The starting design is a 71-residue helical minibinder modelled against a bacterial MarR family transcriptional regulator.

Target: MPLMNSDRQQTLGFLVHAAGRLVRKSFERRADGLGLGMSSSQWRLLFWVAKEEGVTQARLAELLEIEPISVSRLIDRMVQNGWIERRSDATDRRVRVIFTTKKGRDAYAELKAVARQVSDEALDGLPEETRQALVKGLEALIENLSLCDGTNASGELPCGSGRATDAKNDTLESA

Starting design: QSSSDRTTFRIFQIILILDFAYQIEARAASGSSSDEELARRRRILRRLIELFREGDEDAFFETLVRLSANQ

The two are predicted to dock like this:
């Protein structure tokens, strides 16, 4: 049975992946434990309404990238459950606009609190200085990877894609 | 909110960003997703990173749920 390679690159990648998977699973478990019964689509809709109170149903269909009939059904269920409400637009009563209810806003606040709980649990025992160093290190890692991933999709190689010669961010031939 | 609470949220967000970036590359390496689907997931990931840097927590959570829902 091949042993997992102890290459330092694989060790870092394994740790990042394991931490991310564990954090995500803890978040999902605690969010489910709230007992709110919202699907991913319902949470997405709630977030957009909270961000843009008074949004139209047509706009929500665009934001969620789903068909108008699908968003209408989703809104109906969420209104029935008390997360959001429909109102008539003040200037055109045929236009329906969507607002959060207090129940919906409270649910959103609970979900954000879950994120804090998961993070506190994961970071338990770490002093603030270590937490700050972790943030800075991870931000730097994202920045380095984003330049390699995002920019490379455009056909450029701004980071050293290996031990290229003396050329730094423009050595495409040496890879 | 205290400096610690902001740091805690940022760590949470960063860890999830890195997990999704890892998953995208694993799908690419295994050939389990089309080029179009990979490109779509990469665009959403870039948006997550931008929203994180801007501090827009609401839009970040919406985008995260969108990425998770679409496997």
């Amino acid at each position: 049975m091949p042993l997992m390679n102890s290459d330092r690159q694989q060790t870092l990648g394994f740790l990042v992946h394991a931490a991310g998977r564990l954090v995500r699973k803890s978040f999902e478990r605690r969010a489910d434990g709230l007992g709110l019964g919202m699907s991913s689509s319902q949470w997405r809709l709630l977030f957009w309404v909270a961000k843009e109170e008074g949004v139209t149903q047509a706009r929500l269909a665009e934001l969620l990238e789903i068909e108008p009939i699908s968003v209408s059904r989703l809104i109906d269920r969420m209104v029935q459950n008390g997360w959001i409400e429909r109102r008539s637009d003040a200037t055109d009563r045929r236009v329906r606009v969507i607002f959060t209810t207090k129940k919906g806003r409270d649910a959103y606040a609970e979900l954000k609190a879950v994120a804090r709980q998961v993070s506190d649990e994961a970071l338990d025992g770490l002093p603030e200085e270590t937490r700050q160093a972790l943030v800075k290190g991870l931000e730097a890692l994202i920045e380095n990877l984003s330049l390699c991933d995002g920019t490379n999709a455009s056909g450029e190689l701004p980071c050293g894609s290996g031990r290229a010669t003396d050329a730094k961010n423009d050595t495409l031939e040496s890879a | 909110q205290s400096s610690s609470d902001r740091t805690t949220f940022r760590i949470f967000q960063i860890i999830l960003i890195l997990d999704f970036a890892y998953q995208i590359e694993a799908r690419a390496a295994s050939g389990s997703s089309s080029d179009e689907e990979l490109a779509r997931r990469r665009r959403i990931l870039r948006r997550l990173i931008e929203l994180f840097r801007e501090g827009d927590e609401d839009a970040f959570f919406e985008t995260l749920v969108r990425l998770s829902a679409n496997q």

The binder's first helix lies along a largely nonpolar surface that includes target V23, V135, L138 and I142. Its second helix reaches target E139 and E143, and its third sits against target R44, F47 and K112. All structures and effects described here are computed predictions, untested by experiment. Each design is compared with the incumbent, the best so far, and every change is to the binder.

Binder F12 packs against target V23, F27, A115 and V118, and binder L18 against target V16, L141 and I142. What is the net predicted effect of F12G+L18I on binding?

Result: A net loss, with no reliable placement of the binder. Glycine removes a large nonpolar side chain and favors helices poorly, while isoleucine branches closer to the backbone than leucine. Either could disturb the first helix.

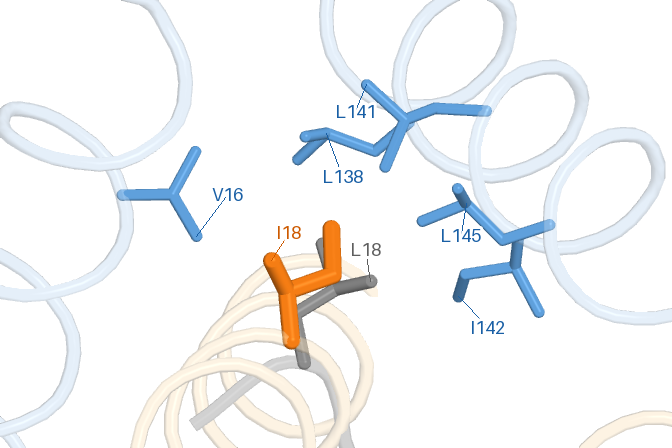
L18I beside target V16, L138, L141 and I142, with the old side chain gray, the new one orange and target residues blue. These views use one predicted model apiece and draw its polar contacts as dashes; a bond that most other predictions lack is treated as absent in the text.

Binder Y22 rests on target H17, while binder E57 has no steady partner on the target. What is the expected binding consequence of Y22K+E57W?

Result: Decline. The model cannot settle on a pose. Losing the aromatic ring against the histidine may matter, but the bulky tryptophan could also be responsible.

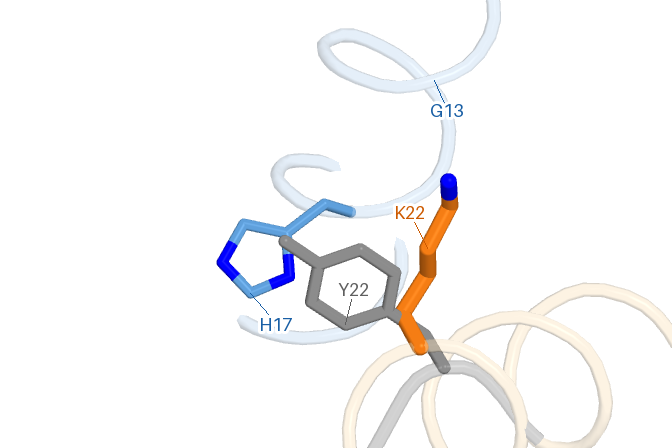
Y22K near target G13 and H17.

Binder T7 touches target R131 and Q132. Binder E62 forms a salt bridge with target R44, packs against target F47 and W48, and hydrogen-bonds to that tryptophan. Is T7E+E62F predicted to weaken or strengthen the association?

Result: Neither, so the starting design stays. Binder E7 lies near the like-charged target E128, and binder F62 packs against target R44, F47, W48 and L64. Aromatic packing may make up for the lost polar bonds, though the two changes could also offset each other.

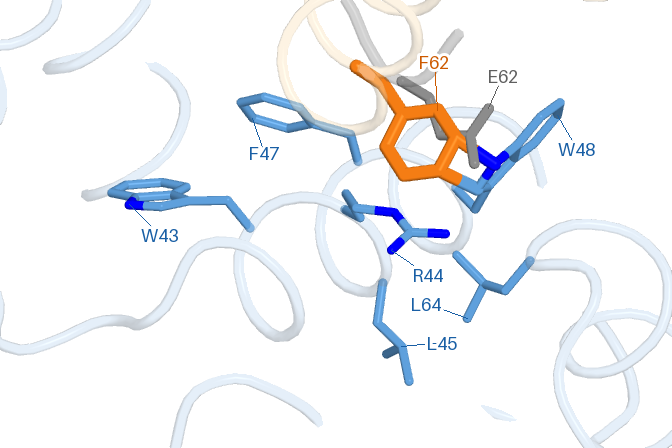
E62F among target R44, F47, W48 and L64.

Binder D19 hydrogen-bonds to target H17, lies against target G20 and pairs with target R24. Binder E62 bridges to target R44. What does D19Q+E62V do to the modelled strength of the complex?

Result: It weakens it, leaving the pose uncertain. Both changes remove an acid that faces an arginine, and valine probably offers too little packing in exchange.

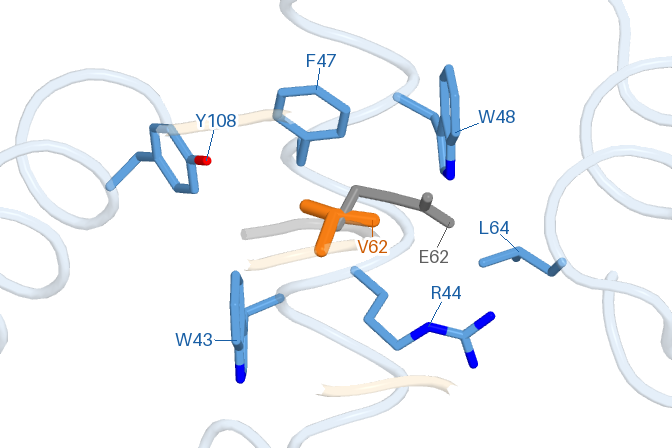
E62V with target R44, F47, W48 and Y108.

Binder R46 makes no lasting target contact, whereas binder E62 engages target R44, F47 and W48. True or false: R46K+E62K strengthens predicted binding.

Result: False; predicted binding gets weaker, and no dependable pose emerges. R46K preserves charge, so the likelier cause is the positive lysine at position 62, which could repel target R44.

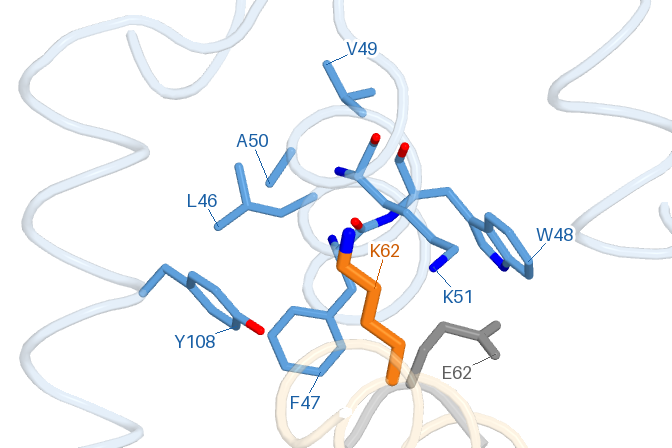
E62K laid onto the earlier design's pose, near target F47, W48, K51 and Y108.

Binder E57 has no regular contact with the target, and binder R66 lies against target R44 despite their shared charge. What is the net computed effect of E57D+R66H on binding?

Result: Essentially none, and the incumbent stays. Replacing the arginine might be expected to ease repulsion, but the pose is too uncertain to explain the outcome.

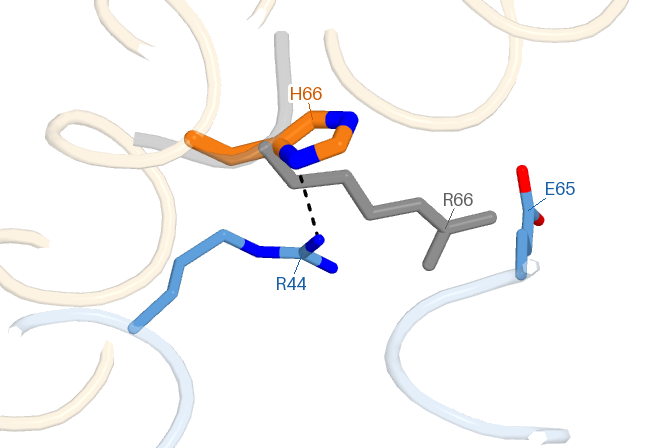
R66H near target R44 and E65.

Binder I15 packs against target A19, G20 and V23, and binder E62 against target R44, F47 and W48. Describe the predicted binding consequence of I15V+E62V.

Result: Decline. The binder's position is unresolved. Valine at 15 may leave a gap beside these small target residues, while valine at 62 again gives up the salt bridge and hydrogen bond.

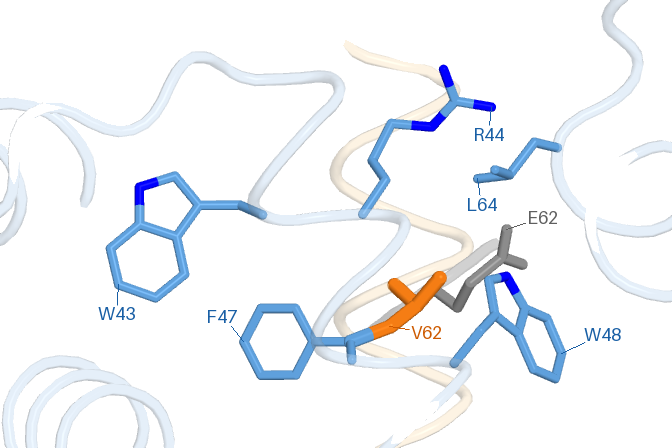
E62V beside target W43, R44, F47 and W48.

Binder T7 meets target R131 and Q132, and binder L18 sits against target V16, L141 and I142. Does T7K+L18I weaken or strengthen the modelled association?

Result: It weakens it, and no clear pose is found. Lysine could be repelled by target R131. L18I has now appeared in two losing designs, which suggests that side-chain shape matters there, although neither isolates it.

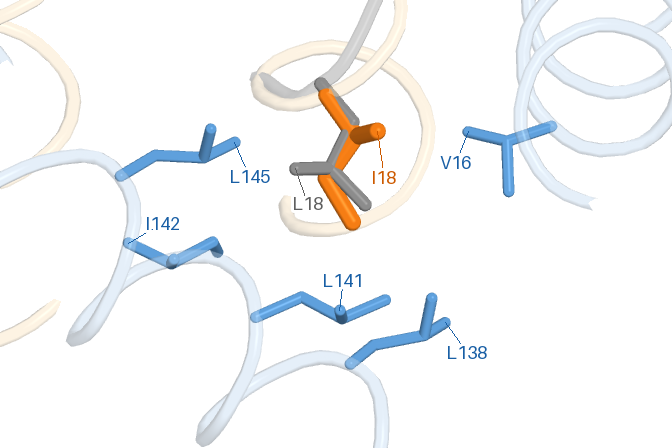
L18I among target V16, L141, I142 and L145.

Binder L16 lies against target V23 and R24, and binder E62 bonds to target R44 and W48. What is L16I+E62V expected to do to the strength of the complex?

Result: Weaken it, again without a trustworthy pose. E62V has now lost with three different partners, making it the common suspect. The effect of isoleucine at 16 remains unknown.

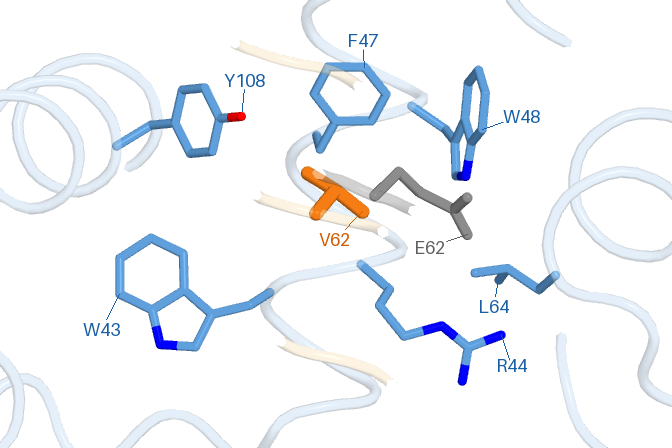
E62V near target R44, F47, W48 and L64.

Binder F20 only grazes target R24, while binder F61 packs against target F47, K112 and A115. True or false: F20L+F61Y strengthens computed binding.

Result: False; computed binding weakens, and the arrangement is uncertain. The tyrosine hydroxyl may lack room or a bonding partner, or the smaller residue at 20 may alter the binder's own packing.

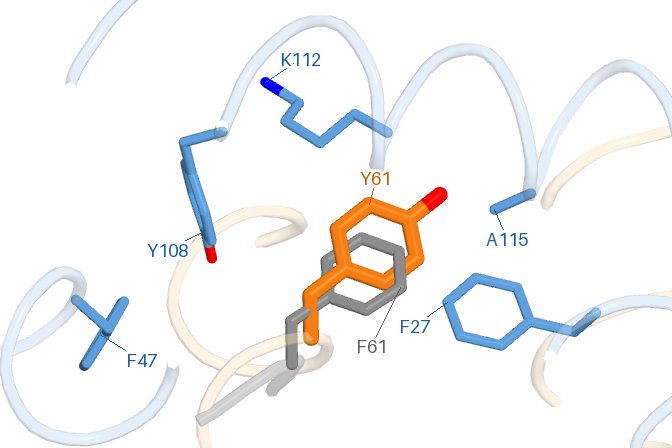
F61Y with target F27, F47, K112 and A115.

Binder F9 packs against target R116. What is the net predicted effect of F9N on binding?

Result: A net loss, attributable to this change alone. There is no secure pose to inspect, but an aromatic ring can lie favorably along an arginine, whereas asparagine offers little surface and is less suited to a helix.

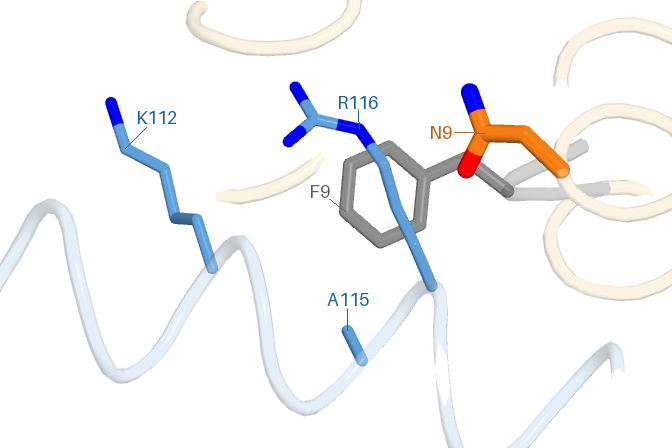
F9N near target K112, A115 and R116.

Binder T8 touches target S119 and hydrogen-bonds to target R131. Binder V65 touches target S40 and R44. What is the predicted binding consequence of T8N+V65F?

Result: Improvement. This design becomes the incumbent. Binder N8 packs against target S119 and L123 and hydrogen-bonds to target D120. Binder F65 keeps valine's neighbors and also reaches target F27, W43 and L111, apparently filling a nonpolar pocket. Elsewhere, binder S68 gains a hydrogen bond to target S40, and binder S4 loses one to target E128. Either change, or both, could supply the gain.

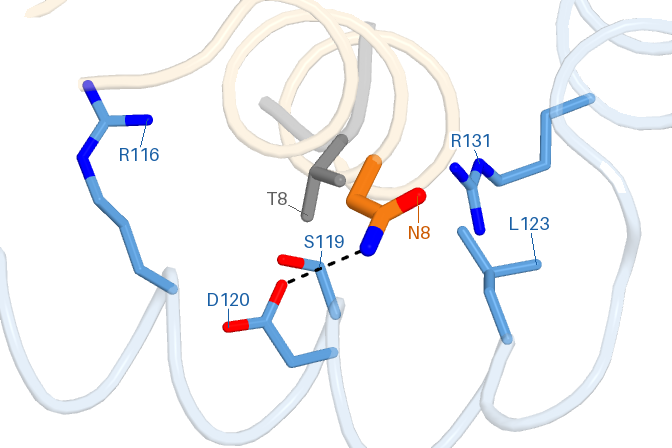
T8N among target S119, D120, L123 and R131.

In the new incumbent, binder D58 packs against target F47 and Y108, makes a backbone hydrogen bond with that tyrosine and pairs with target K112. Binder E62 still bonds to target R44 and W48. Is D58W+E62Q predicted to weaken or strengthen the association?

Result: It weakens it greatly in the model, which finds no credible pose. Removing both acids from the third helix probably costs its salt bridges, and tryptophan may also crowd the site.

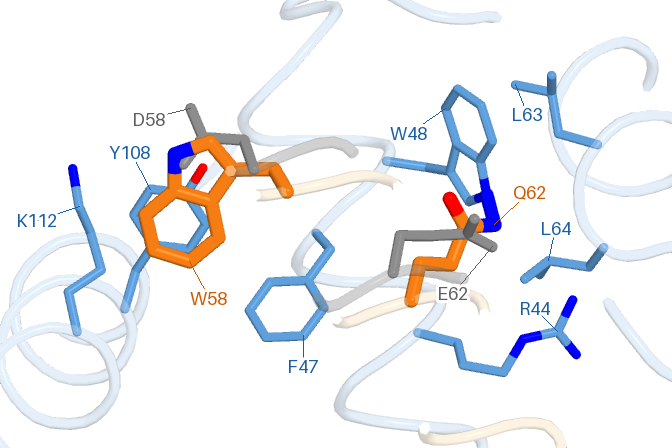
D58W+E62Q near target R44, F47, W48, Y108 and K112.

Binder R53 now makes only glancing contact with target E143. What does R53V do to the computed strength of the complex?

Result: It weakens it. Binder V53 has no steady target contact, and the hydrogen bonds from binder D58 to target Y108 and binder S68 to target S40 disappear. Even a loosely placed arginine may help by attracting the acidic surface nearby.

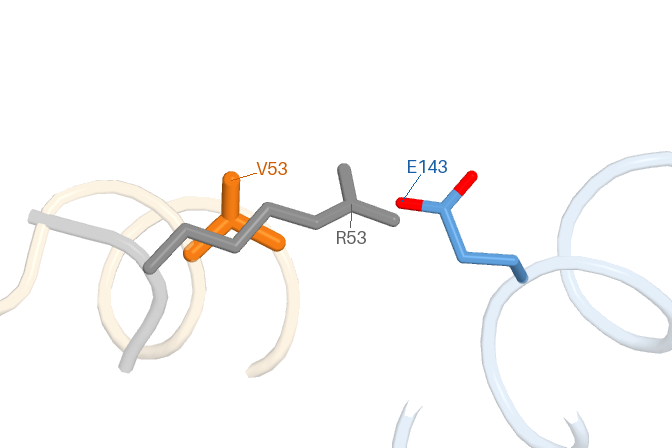
R53V near target E143.

Binder F12 sits among target V23, F27, A115 and V118, and binder D58 engages target F47, Y108 and K112. True or false: F12Q+D58Y strengthens predicted binding.

Result: False; predicted binding gets much weaker, with no firm pose. Glutamine brings a polar amide to a nonpolar patch, and tyrosine removes the charge facing target K112. Both designs with an aromatic residue at 58 fall sharply, though each carries another change.

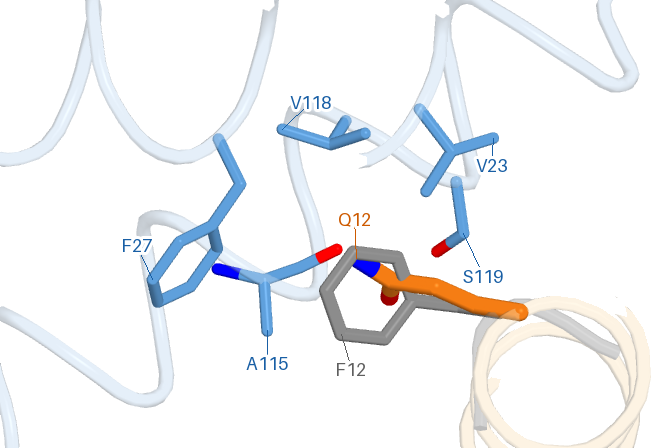
F12Q among target V23, F27, A115, V118 and S119.

Binder I14 packs against target L138 and I142. What is the net modelled effect of I14L on binding?

Result: A large net gain, and the change joins T8N+V65F in the incumbent. Binder L14 keeps target L138 but trades target I142 for V135 and E139. The two side chains are isomers, so the benefit probably comes from shape, perhaps helped by leucine's greater preference for helices.

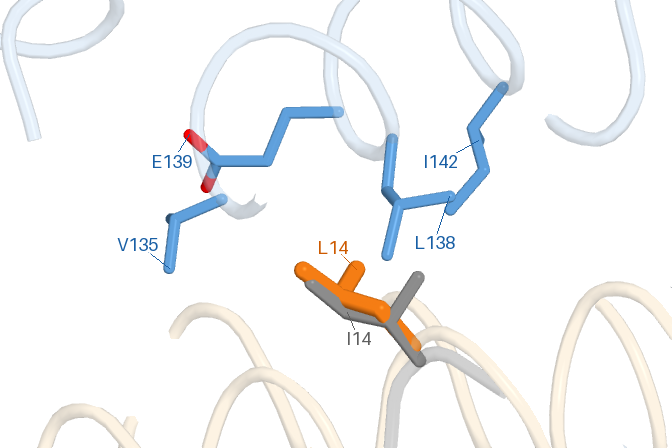
I14L beside target V135, L138, E139 and I142.

Binder F12 now touches target V23, F27, A115, V118 and S119, and binder F52 rests on target E139. Describe the expected binding consequence of F12M+F52Y.

Result: Improvement. Both changes are carried forward. Binder Y52 keeps its packing and adds a hydrogen bond to target E139, a plausible source of the gain. Binder M12 retains target V23, A115 and S119, so a flexible nonpolar chain seems acceptable here, though its own contribution is unknown. Binder R46 also reaches target C148 and D149, while binder F61 loses touch with target K112.

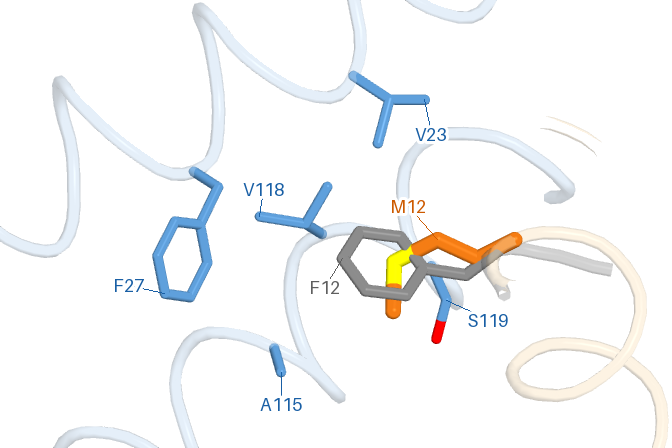
F12M with target V23, F27, A115, V118 and S119.

Binder F61 now packs against target A115, and binder R66 remains beside the like-charged target R44. Does F61L+R66Q weaken or strengthen the predicted association?

Result: It does neither, and the incumbent stands. Binder L61 merely brushes target K112, while binder Q66 packs against target R44 without repulsion. Binder F9 gains contact with target A115, and binder E57 pairs with target R116. These gains may balance the lost packing at 61.

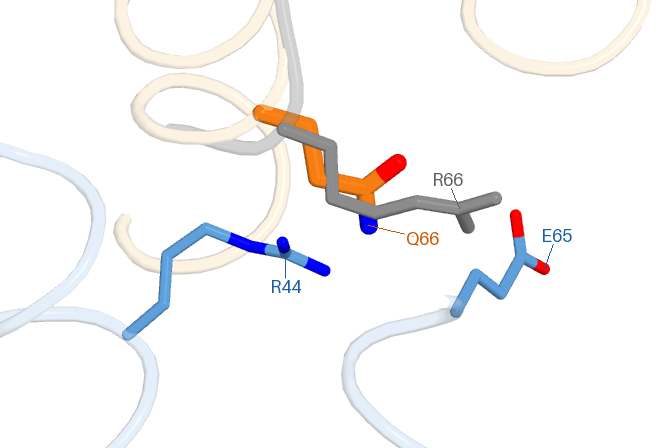
R66Q near target R44 and E65.

The best design overall is T8N+F12M+I14L+F52Y+V65F, whose modelled interface is confident and whose predicted binding is far better than the starting design's.

Final design: QSSSDRTNFRIMQLILILDFAYQIEARAASGSSSDEELARRRRILRRLIELYREGDEDAFFETLFRLSANQ

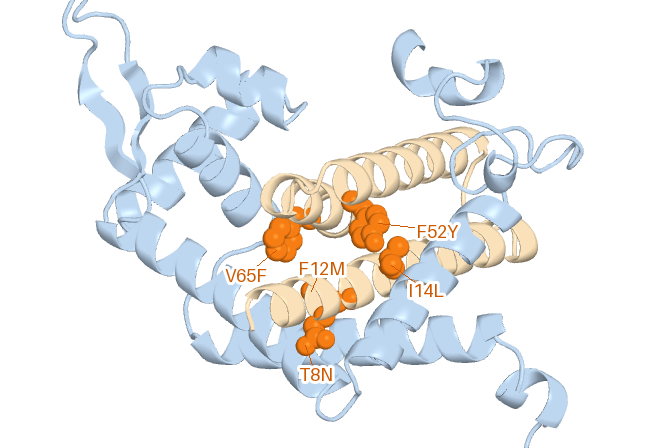
The final complex, with the target pale blue, the binder pale orange and side chains that differ from the start shown as orange spheres.

The predictions favor a well-fitted nonpolar face on the binder's first helix, formed by positions 11, 12, 14, 15, 16 and 18. Leucine at 14, against target V135, L138 and E139, is the clearest single gain. Position 12 takes methionine or phenylalanine, and F9 and L18 appear worth keeping. On the third helix, phenylalanine at 65 suits the pocket around target F27, W43 and L111, although it was only tried together with N8.

Around this packing, the predictions favor complementary polar groups: binder N8 toward target D120 and R131, binder D19 toward target H17 and R24, binder Y52 toward target E139, binder R53 toward target E143, binder D58 toward target K112, and binder E62 toward target R44 and W48. Phenylalanine may also serve at 62, and position 66 appears tolerant.

The modelled results argue against asparagine at 9 and valine at 53. With less certainty, because the changes came in pairs, they also disfavor glycine or glutamine at 12, isoleucine at 18, aromatic residues at 58, and valine, lysine or glutamine at 62.